Biochemist: The target is the regulatory protein RecX from Bacteroidota, or possibly one domain of it: MAFKREPIHDLKQAGLVARKYCDYQERCHSEVLKRLRDMGLGQAACDSLLGELIIEGYLSESRFALAYASGKCRIKHWGPYKITHALRQKHVDEGCITEALKPLMDEAFPEALQALMTRRLARIPSSESSSERKNNVWKYANTYGYAGDDIARTWALLKGG

The starting design is a 63-residue minibinder: MPRLNPAFRIALERALARFRAAGDPEGFRRAVMSNPDNSYRSFLFRGLSDEEIERVLDELLAE

This is the structural model for those sequences.
């Protein structure tokens, strides 16, 4: 395949495949673009079809970001920084990222962090000192993308502090 | 319609055709001007203000 104007039936076929791809689950722009490129479409055809799909509501960066953030937080216990990094790697707009995190801030992130730290604390060998246990749990939670202030508050709740 | 990437002009025309076939051409304006998905503006309408976008849509809908 080379850069070229696509035959009309190739574009129609690509449109059908892309619509089913979006119907299966929420997709980000970069994910759909990759799918289209893998089918051999030139850049102009990819941009045109992606634009059409966005306007028709088959995909939305906002819906994708919301679903992604919620899923990673609730299932994997990822914190805001880890989710942000992953969404940036998918080329999701900063505004979409910010709005996706907002509904998780008051309950979901604190609950996920507490679960994460509780699970980690339960698996630390009893031979470790209180200070060593705190540092272990802190580093673990930080790796999951939580800020130090949030970790400190949660540690206080666990009475490990 | 000046300043619009030709690929995105085609996207707008095809989307409008589908909204017209469904009997809802003003739904096309809502679909384009929806506020919840800010990223589509920088993708489709790079460098255009809301006022310029509305003018493009007015021209398309008048056809």
């Amino acid at each position: 395949m080379a850069f070229k104007r696509e035959p009309i039936h190739d574009l129609k076929q690509a449109g059908l495949v892309a619509r089913k791809y979006c119907d299966y689950q929420e997709r980000c722009h970069s994910e759909v673009l990759k799918r289209l490129r893998d089918m051999g479409l030139g850049q102009a055809a990819c941009d045109s079809l992606l634009g059409e799909l966005i306007i028709e509501g088959y995909l939305s960066e906002s819906r994708f970001a919301l679903a992604y953030a919620s899923g990673k937080c609730r299932i994997k216990h990822w914190g805001p920084y880890k989710i942000t990094h992953a969404l940036r790697q998918k080329h999701v707009d900063e505004g979409c990222i910010t709005e996706a995190l907002k509904p998780l801030m008051d309950e979901a992130f604190p609950e996920a962090l507490q679960a994460l730290m509780t699970r980690r604390l339960a698996r630390i060998p009893s031979s470790e000192s209180s200070s060593e246990r705190k540092n272990n749990v802190w580093k673990y939670a930080n790796t999951y993308g939580y800020a130090g202030d949030d970790i400190a508050r949660t540690w206080a709740l666990l009475k490990g502090g | 319609m000046p300043r619009l990437n030709p690929a995105f002009r085609i996207a707008l025309e095809r989307a409008l055709a589908r909204f017209r076939a469904a009997g809802d051409p003003e739904g096309f304006r809502r679909a384009v001007m929806s506020n919840p998905d800010n990223s589509y503006r920088s993708f489709l309408f790079r460098g255009l203000s809301d006022e310029e976008i509305e003018r493009v849509l007015d021209e398309l809908l008048a056809e």

Where do they meet?

Structural biologist: Mainly along the target helix carrying Ser48, Gly51, Glu52, Ile54, Ile55 and Glu56. The binder's first three helices gather around it, while a binder loop reaches target Ser60, Glu61 and Ser62. All structures and binding outcomes here are computed, with no measurements behind them. Each step alters the best binder so far, the parent.

Biochemist: Does asparagine in place of Ala11, with valine in place of Ala15, qualify as an improvement?

Structural biologist: It doesn't; predicted binding drops sharply, so the parent stays. In the binder's first helix, Ala11 fits against target Ser48, Gly51 and Glu52, and Ala15 against target Ile55. The variant has no reliable placement. Larger side chains may hold the helices apart, though this step cannot separate the two replacements.

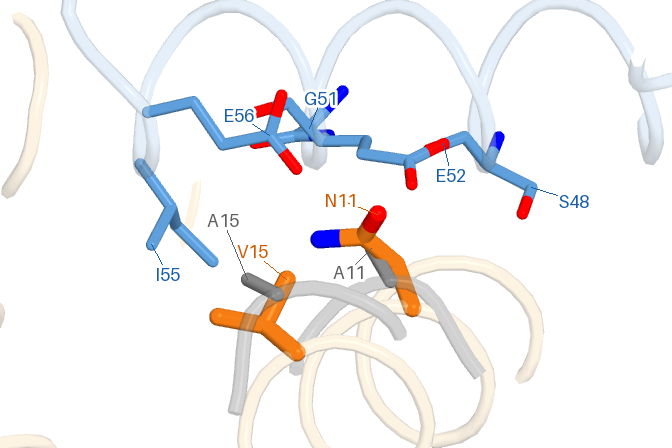
Asparagine in place of Ala11 and valine in place of Ala15, with old side chains gray, new ones orange, and target residues, including Gly51 and Ile55, blue. Dashes in these pictures mark polar contacts in a single prediction; the text follows the consensus of the predictions, so the two can differ.

Biochemist: Would aspartate in place of Glu26, with proline in place of Ser39, give the target a stronger partner?

Structural biologist: No, a weaker one is predicted. Binder Glu26 has no lasting target contact, while Ser39, in the third helix, rests against target Glu61. Proline removes a hydroxyl and restricts the backbone, which might disturb that region, but the variant's position is too uncertain to tell.

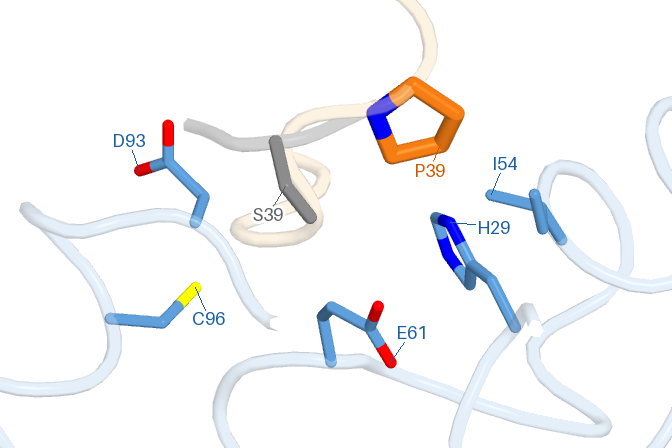
Proline in place of Ser39, overlaid on the parent's pose, near target Glu61 and Asp93.

Biochemist: With lysine in place of Leu44, does binding match, exceed or fall short of the parent's?

Structural biologist: It roughly matches in the prediction, and leucine stays. This third-helix leucine covers target Gly51 and Ile55, whereas lysine makes no stable contact. Other contacts go too, including binder Ala7's backbone hydrogen bond to target Ser48. The contacts don't explain why these losses cost so little.

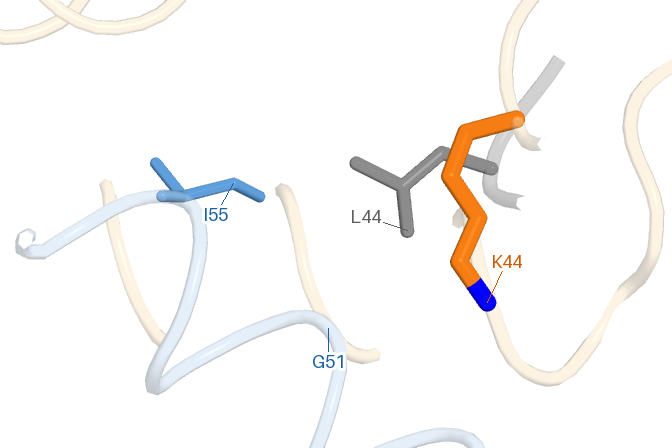
Lysine in place of Leu44, beside target Gly51 and Ile55.

Biochemist: Does binding improve or worsen with phenylalanine in place of Arg18 and alanine in place of Leu44?

Structural biologist: It worsens, by prediction, with no dependable bound arrangement. Binder Arg18 forms a salt bridge with target Glu56, despite the nearby positive charge of target Arg19. Phenylalanine cannot make that bridge, and alanine offers target Ile55 less hydrophobic surface. Either loss could contribute.

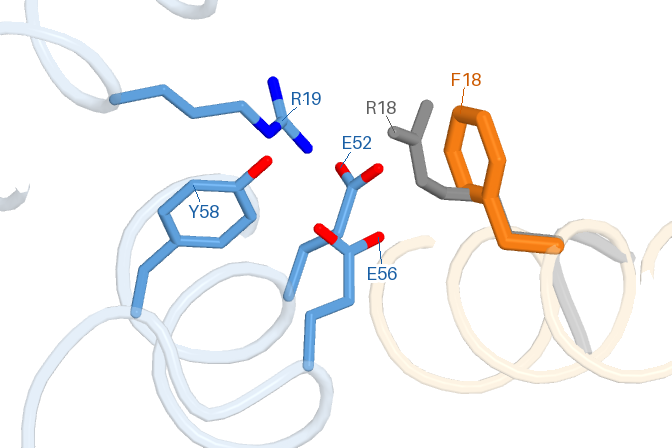
Phenylalanine in place of Arg18, overlaid on the parent's pose, near target Arg19 and Glu56.

Biochemist: Does tyrosine in place of Leu12 count as a gain?

Structural biologist: It doesn't; computed binding goes down. Leu12 reaches from the binder's first helix to target Ile55. The tyrosine variant cannot be placed with confidence, but a larger, rigid ring with a polar tip may fit poorly among the hydrophobic side chains surrounding that isoleucine.

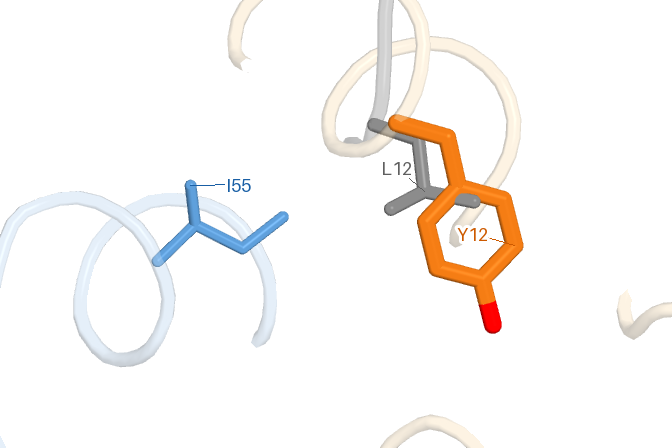
Tyrosine in place of Leu12, beside target Ile55.

Biochemist: Do leucine in place of Asn38 and leucine in place of Phe43 make a stronger partner?

Structural biologist: Yes, a stronger one is predicted, and it becomes the parent. In the binder's loop, Asn38 only grazes target Ser62. Leu38 makes a backbone hydrogen bond to that serine and lies against target Cys96 and Glu99. Meanwhile, binder Leu43 merely brushes target Leu50 and Ile54, where phenylalanine sits firmly. The wider loop contact plausibly helps, but neither replacement is tested alone.

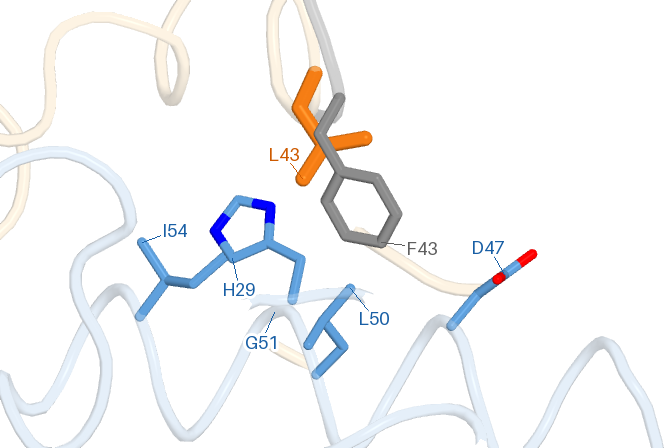
Leucine in place of Phe43, near target His29, Leu50 and Ile54.

Biochemist: Does alanine in place of Val32 retain, exceed or fall short of this new parent's binding?

Structural biologist: It is predicted to fall short. Val32, in the second helix, lightly touches target Ile55, and alanine loses that touch. Gains elsewhere, such as binder Arg18 against target Glu56, apparently don't compensate. Valine's branches may support the hydrophobic cluster or the binder's own fold.

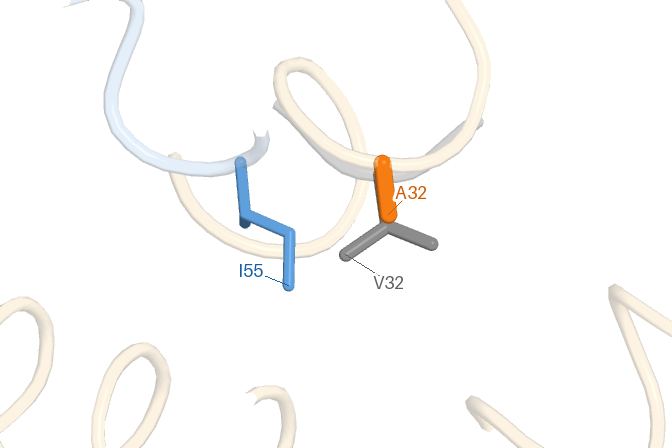
Alanine in place of Val32, near target Ile55.

Biochemist: With lysine in place of Arg41, does the hold on the target strengthen or weaken?

Structural biologist: Most likely neither, according to the prediction, so arginine stays. Both side chains are positive, and neither steadily engages the target from this third-helix position. Binder Leu38 loses its contact with target Cys96 at no evident cost.

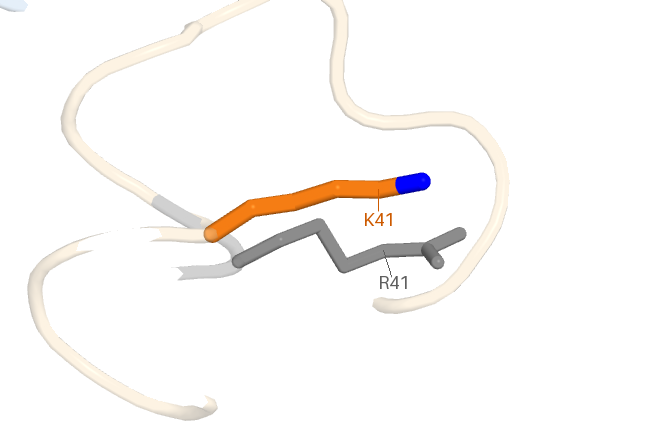
Lysine in place of Arg41, with no target residue close enough to draw.

Biochemist: Does threonine in place of Ile10, with phenylalanine in place of Asn35, qualify for keeping?

Structural biologist: No; predicted binding falls steeply, and no convincing complex emerges. Binder Ile10 only skims target Ser48, but Asn35, in the binder's loop, hydrogen-bonds to the backbone of target Ile54. A phenylalanine side chain cannot do that, and threonine may also weaken the first helix. Their shares are unresolved.

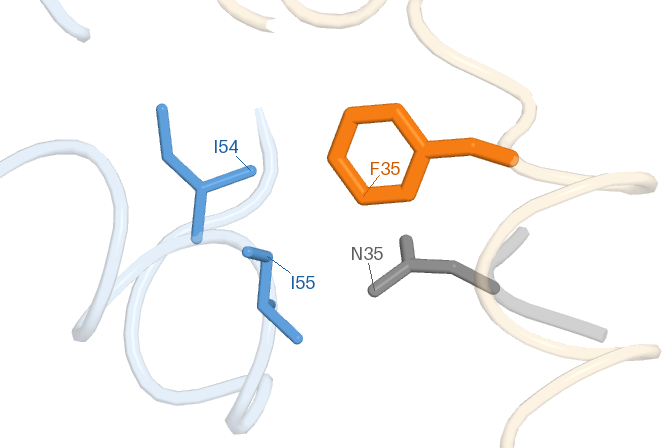
Phenylalanine in place of Asn35, near target Ile54 and Ile55.

Biochemist: Would valine in place of Ala11 alone give the target a stronger partner?

Structural biologist: No, a far weaker one in the prediction, without a trustworthy pose. Alanine's methyl group nestles between target Ser48, Gly51 and Glu52. Glycine has no side chain and lets another helix approach closely, so there is probably no room for valine's branches.

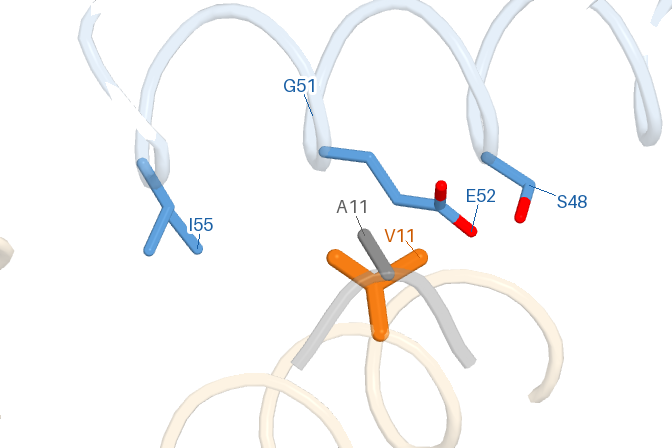
Valine in place of Ala11, facing target Ser48, Gly51 and Glu52.

Biochemist: With isoleucine in place of Val56, does binding equal, exceed or trail the parent's?

Structural biologist: It is expected to exceed it, and isoleucine is carried forward. Neither residue makes steady target contact from the binder's fourth helix, though binder Ala7 now meets target Ala44. The extra carbon might improve internal packing, but the contacts offer no direct explanation.

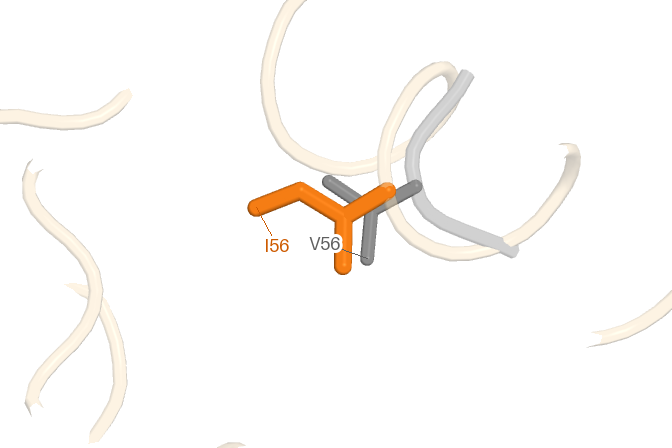
Isoleucine in place of Val56, with no target residue near enough to show.

Biochemist: Does binding get worse or better with isoleucine in place of Ala7 and glutamine in place of Leu12?

Structural biologist: Much worse, as modelled, and the new contacts are uncertain. Binder Ala7 lies against target Ala44, Asp47 and Ser48, where isoleucine may be too bulky. Glutamine brings a polar amide to the position that meets target Ile55. Crowding, lost hydrophobic contact or both could be responsible.

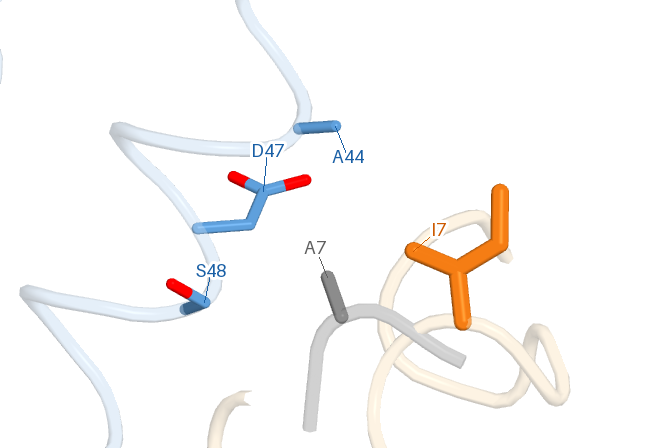
Isoleucine in place of Ala7, overlaid on the parent's pose, near target Ala44, Asp47 and Ser48.

Biochemist: Do methionine in place of Arg14 and serine in place of Ala15 qualify as an advance?

Structural biologist: They don't; predicted binding declines. Methionine keeps arginine's contact with target Glu52 but lacks its complementary charge and its hydrogen bond to target Ser48. Serine trades alanine's contact with target Ile55 for a hydrogen bond to target Glu56. That bond may earn little, since both partners must give up water to form it.

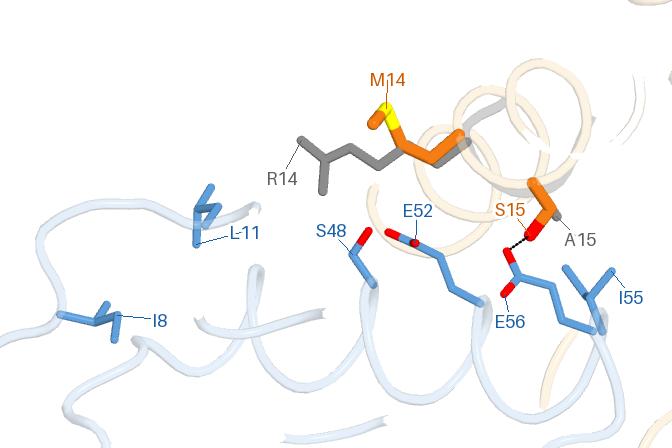
Methionine in place of Arg14 and serine in place of Ala15, near target Ser48, Glu52, Ile55 and Glu56.

Biochemist: Does the target get a stronger partner with tyrosine in place of Ala11 and tryptophan in place of Phe28?

Structural biologist: No, a much weaker one is expected, with no settled placement. Tyrosine probably overfills the space opposite target Gly51, consistent with the asparagine and valine variants there. Binder Phe28, in the second helix, just grazes target Ile55 in this parent, and enlarging it could add strain.

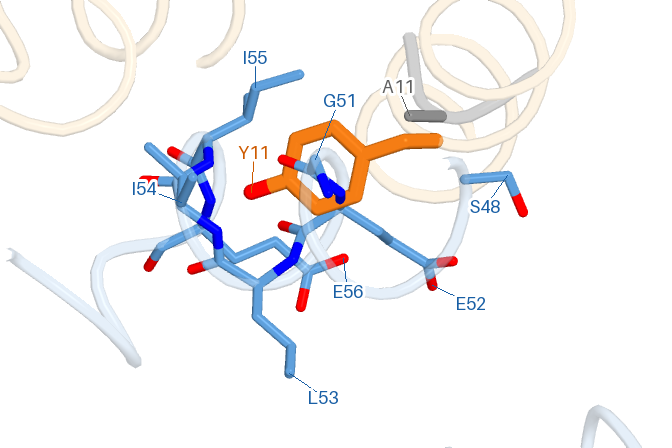
Tyrosine in place of Ala11, overlaid on the parent's pose, near target Ser48, Gly51 and Glu52.

Biochemist: With arginine in place of Ala7 and isoleucine in place of Ser39, does binding hold, rise or fall short?

Structural biologist: It falls far short in the prediction, leaving no credible pose. Arginine could in principle pair with target Asp47, but may be too large for alanine's spot. Binder Ser39 now lies against target Asp93, a charged neighbor that probably suits serine better than isoleucine. Neither effect is isolated.

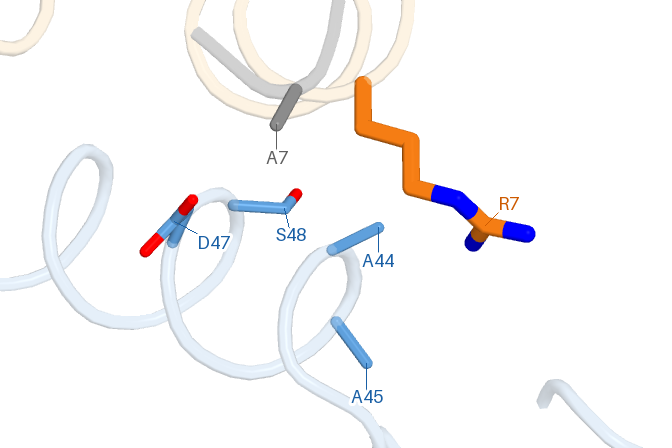
Arginine in place of Ala7, near target Ala44, Asp47 and Ser48.

Biochemist: Does binding get better or worse with leucine in place of Tyr40 and methionine in place of Leu44?

Structural biologist: Better, by prediction, and both join the parent. These third-helix positions keep their partners: Leu40 meets target Ile54, and Met44 meets target Gly51 and Ile55. Smaller leucine and flexible methionine may fit that surface more comfortably. Binder Arg18 also stops pressing on target Arg19, though the charges remain close, and binder Leu38 leaves target Cys96. The contacts don't settle the cause.

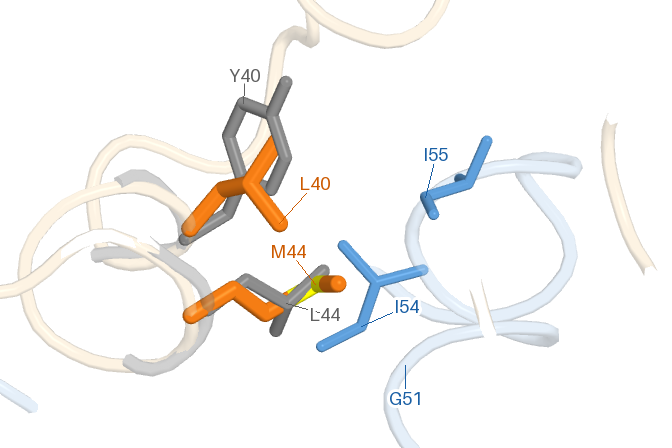
Leucine in place of Tyr40 and methionine in place of Leu44, beside target Gly51, Ile54 and Ile55.

Biochemist: Does tyrosine in place of Phe8, with phenylalanine in place of Leu43, qualify as an improvement?

Structural biologist: It doesn't; computed binding is flat, so neither is kept. Either ring at binder position 8 lies against target Asp47. Phenylalanine at 43 restores fuller contact with target Leu50 and Ile54, yet the pair brings no net benefit.

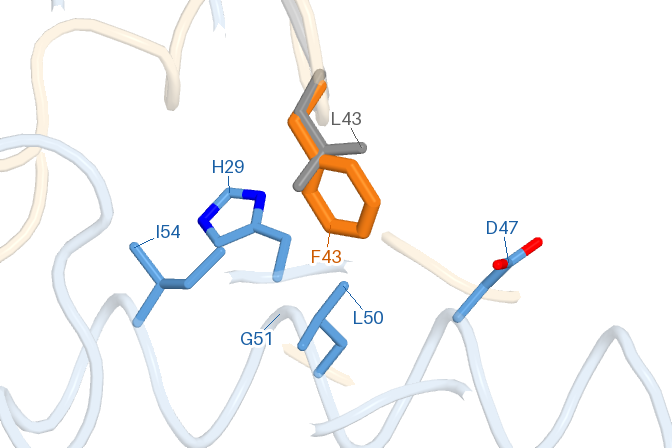
Phenylalanine in place of Leu43, near target His29, Leu50 and Ile54.

Biochemist: Which design comes out best overall?

Structural biologist: The one carrying Leu38, Leu40, Leu43, Met44 and Ile56, which has a confidently modelled interface and is predicted to bind far better than the start: MPRLNPAFRIALERALARFRAAGDPEGFRRAVMSNPDLSLRSLMFRGLSDEEIERILDELLAE

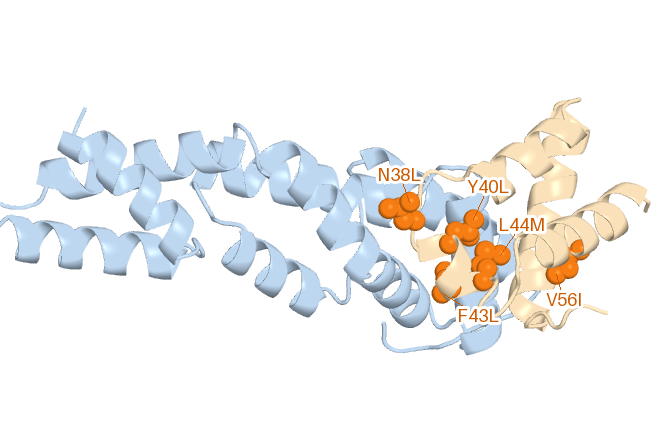
The whole final complex, with the target pale blue, the binder pale orange, and side chains that differ from the start as orange spheres.

Biochemist: So what does this target want from a binder?

Structural biologist: The predictions favor small side chains where the first helix meets the target, most clearly binder Ala11 opposite target Gly51, and probably binder Ala7 and Ala15. They favor hydrophobic cover for target Ile54 and Ile55, supplied by binder Leu12, Phe28, Ala31, Val32, Leu40 and Met44.

Around that center, the favored design pairs binder Arg14 and Arg18 with target Glu52 and Glu56. Its loop uses Asn35 and Asp37 to hydrogen-bond to the target backbone, and Leu38 to reach target Glu99.

The predictions argue against enlarging binder position 11, putting tyrosine at 12 or trimming 32 to alanine. More tentatively, because those replacements come in pairs, they discourage bulk at 7, proline or isoleucine at 39, and nonpolar substitutes for the binder's Arg14, Arg18 or Asn35.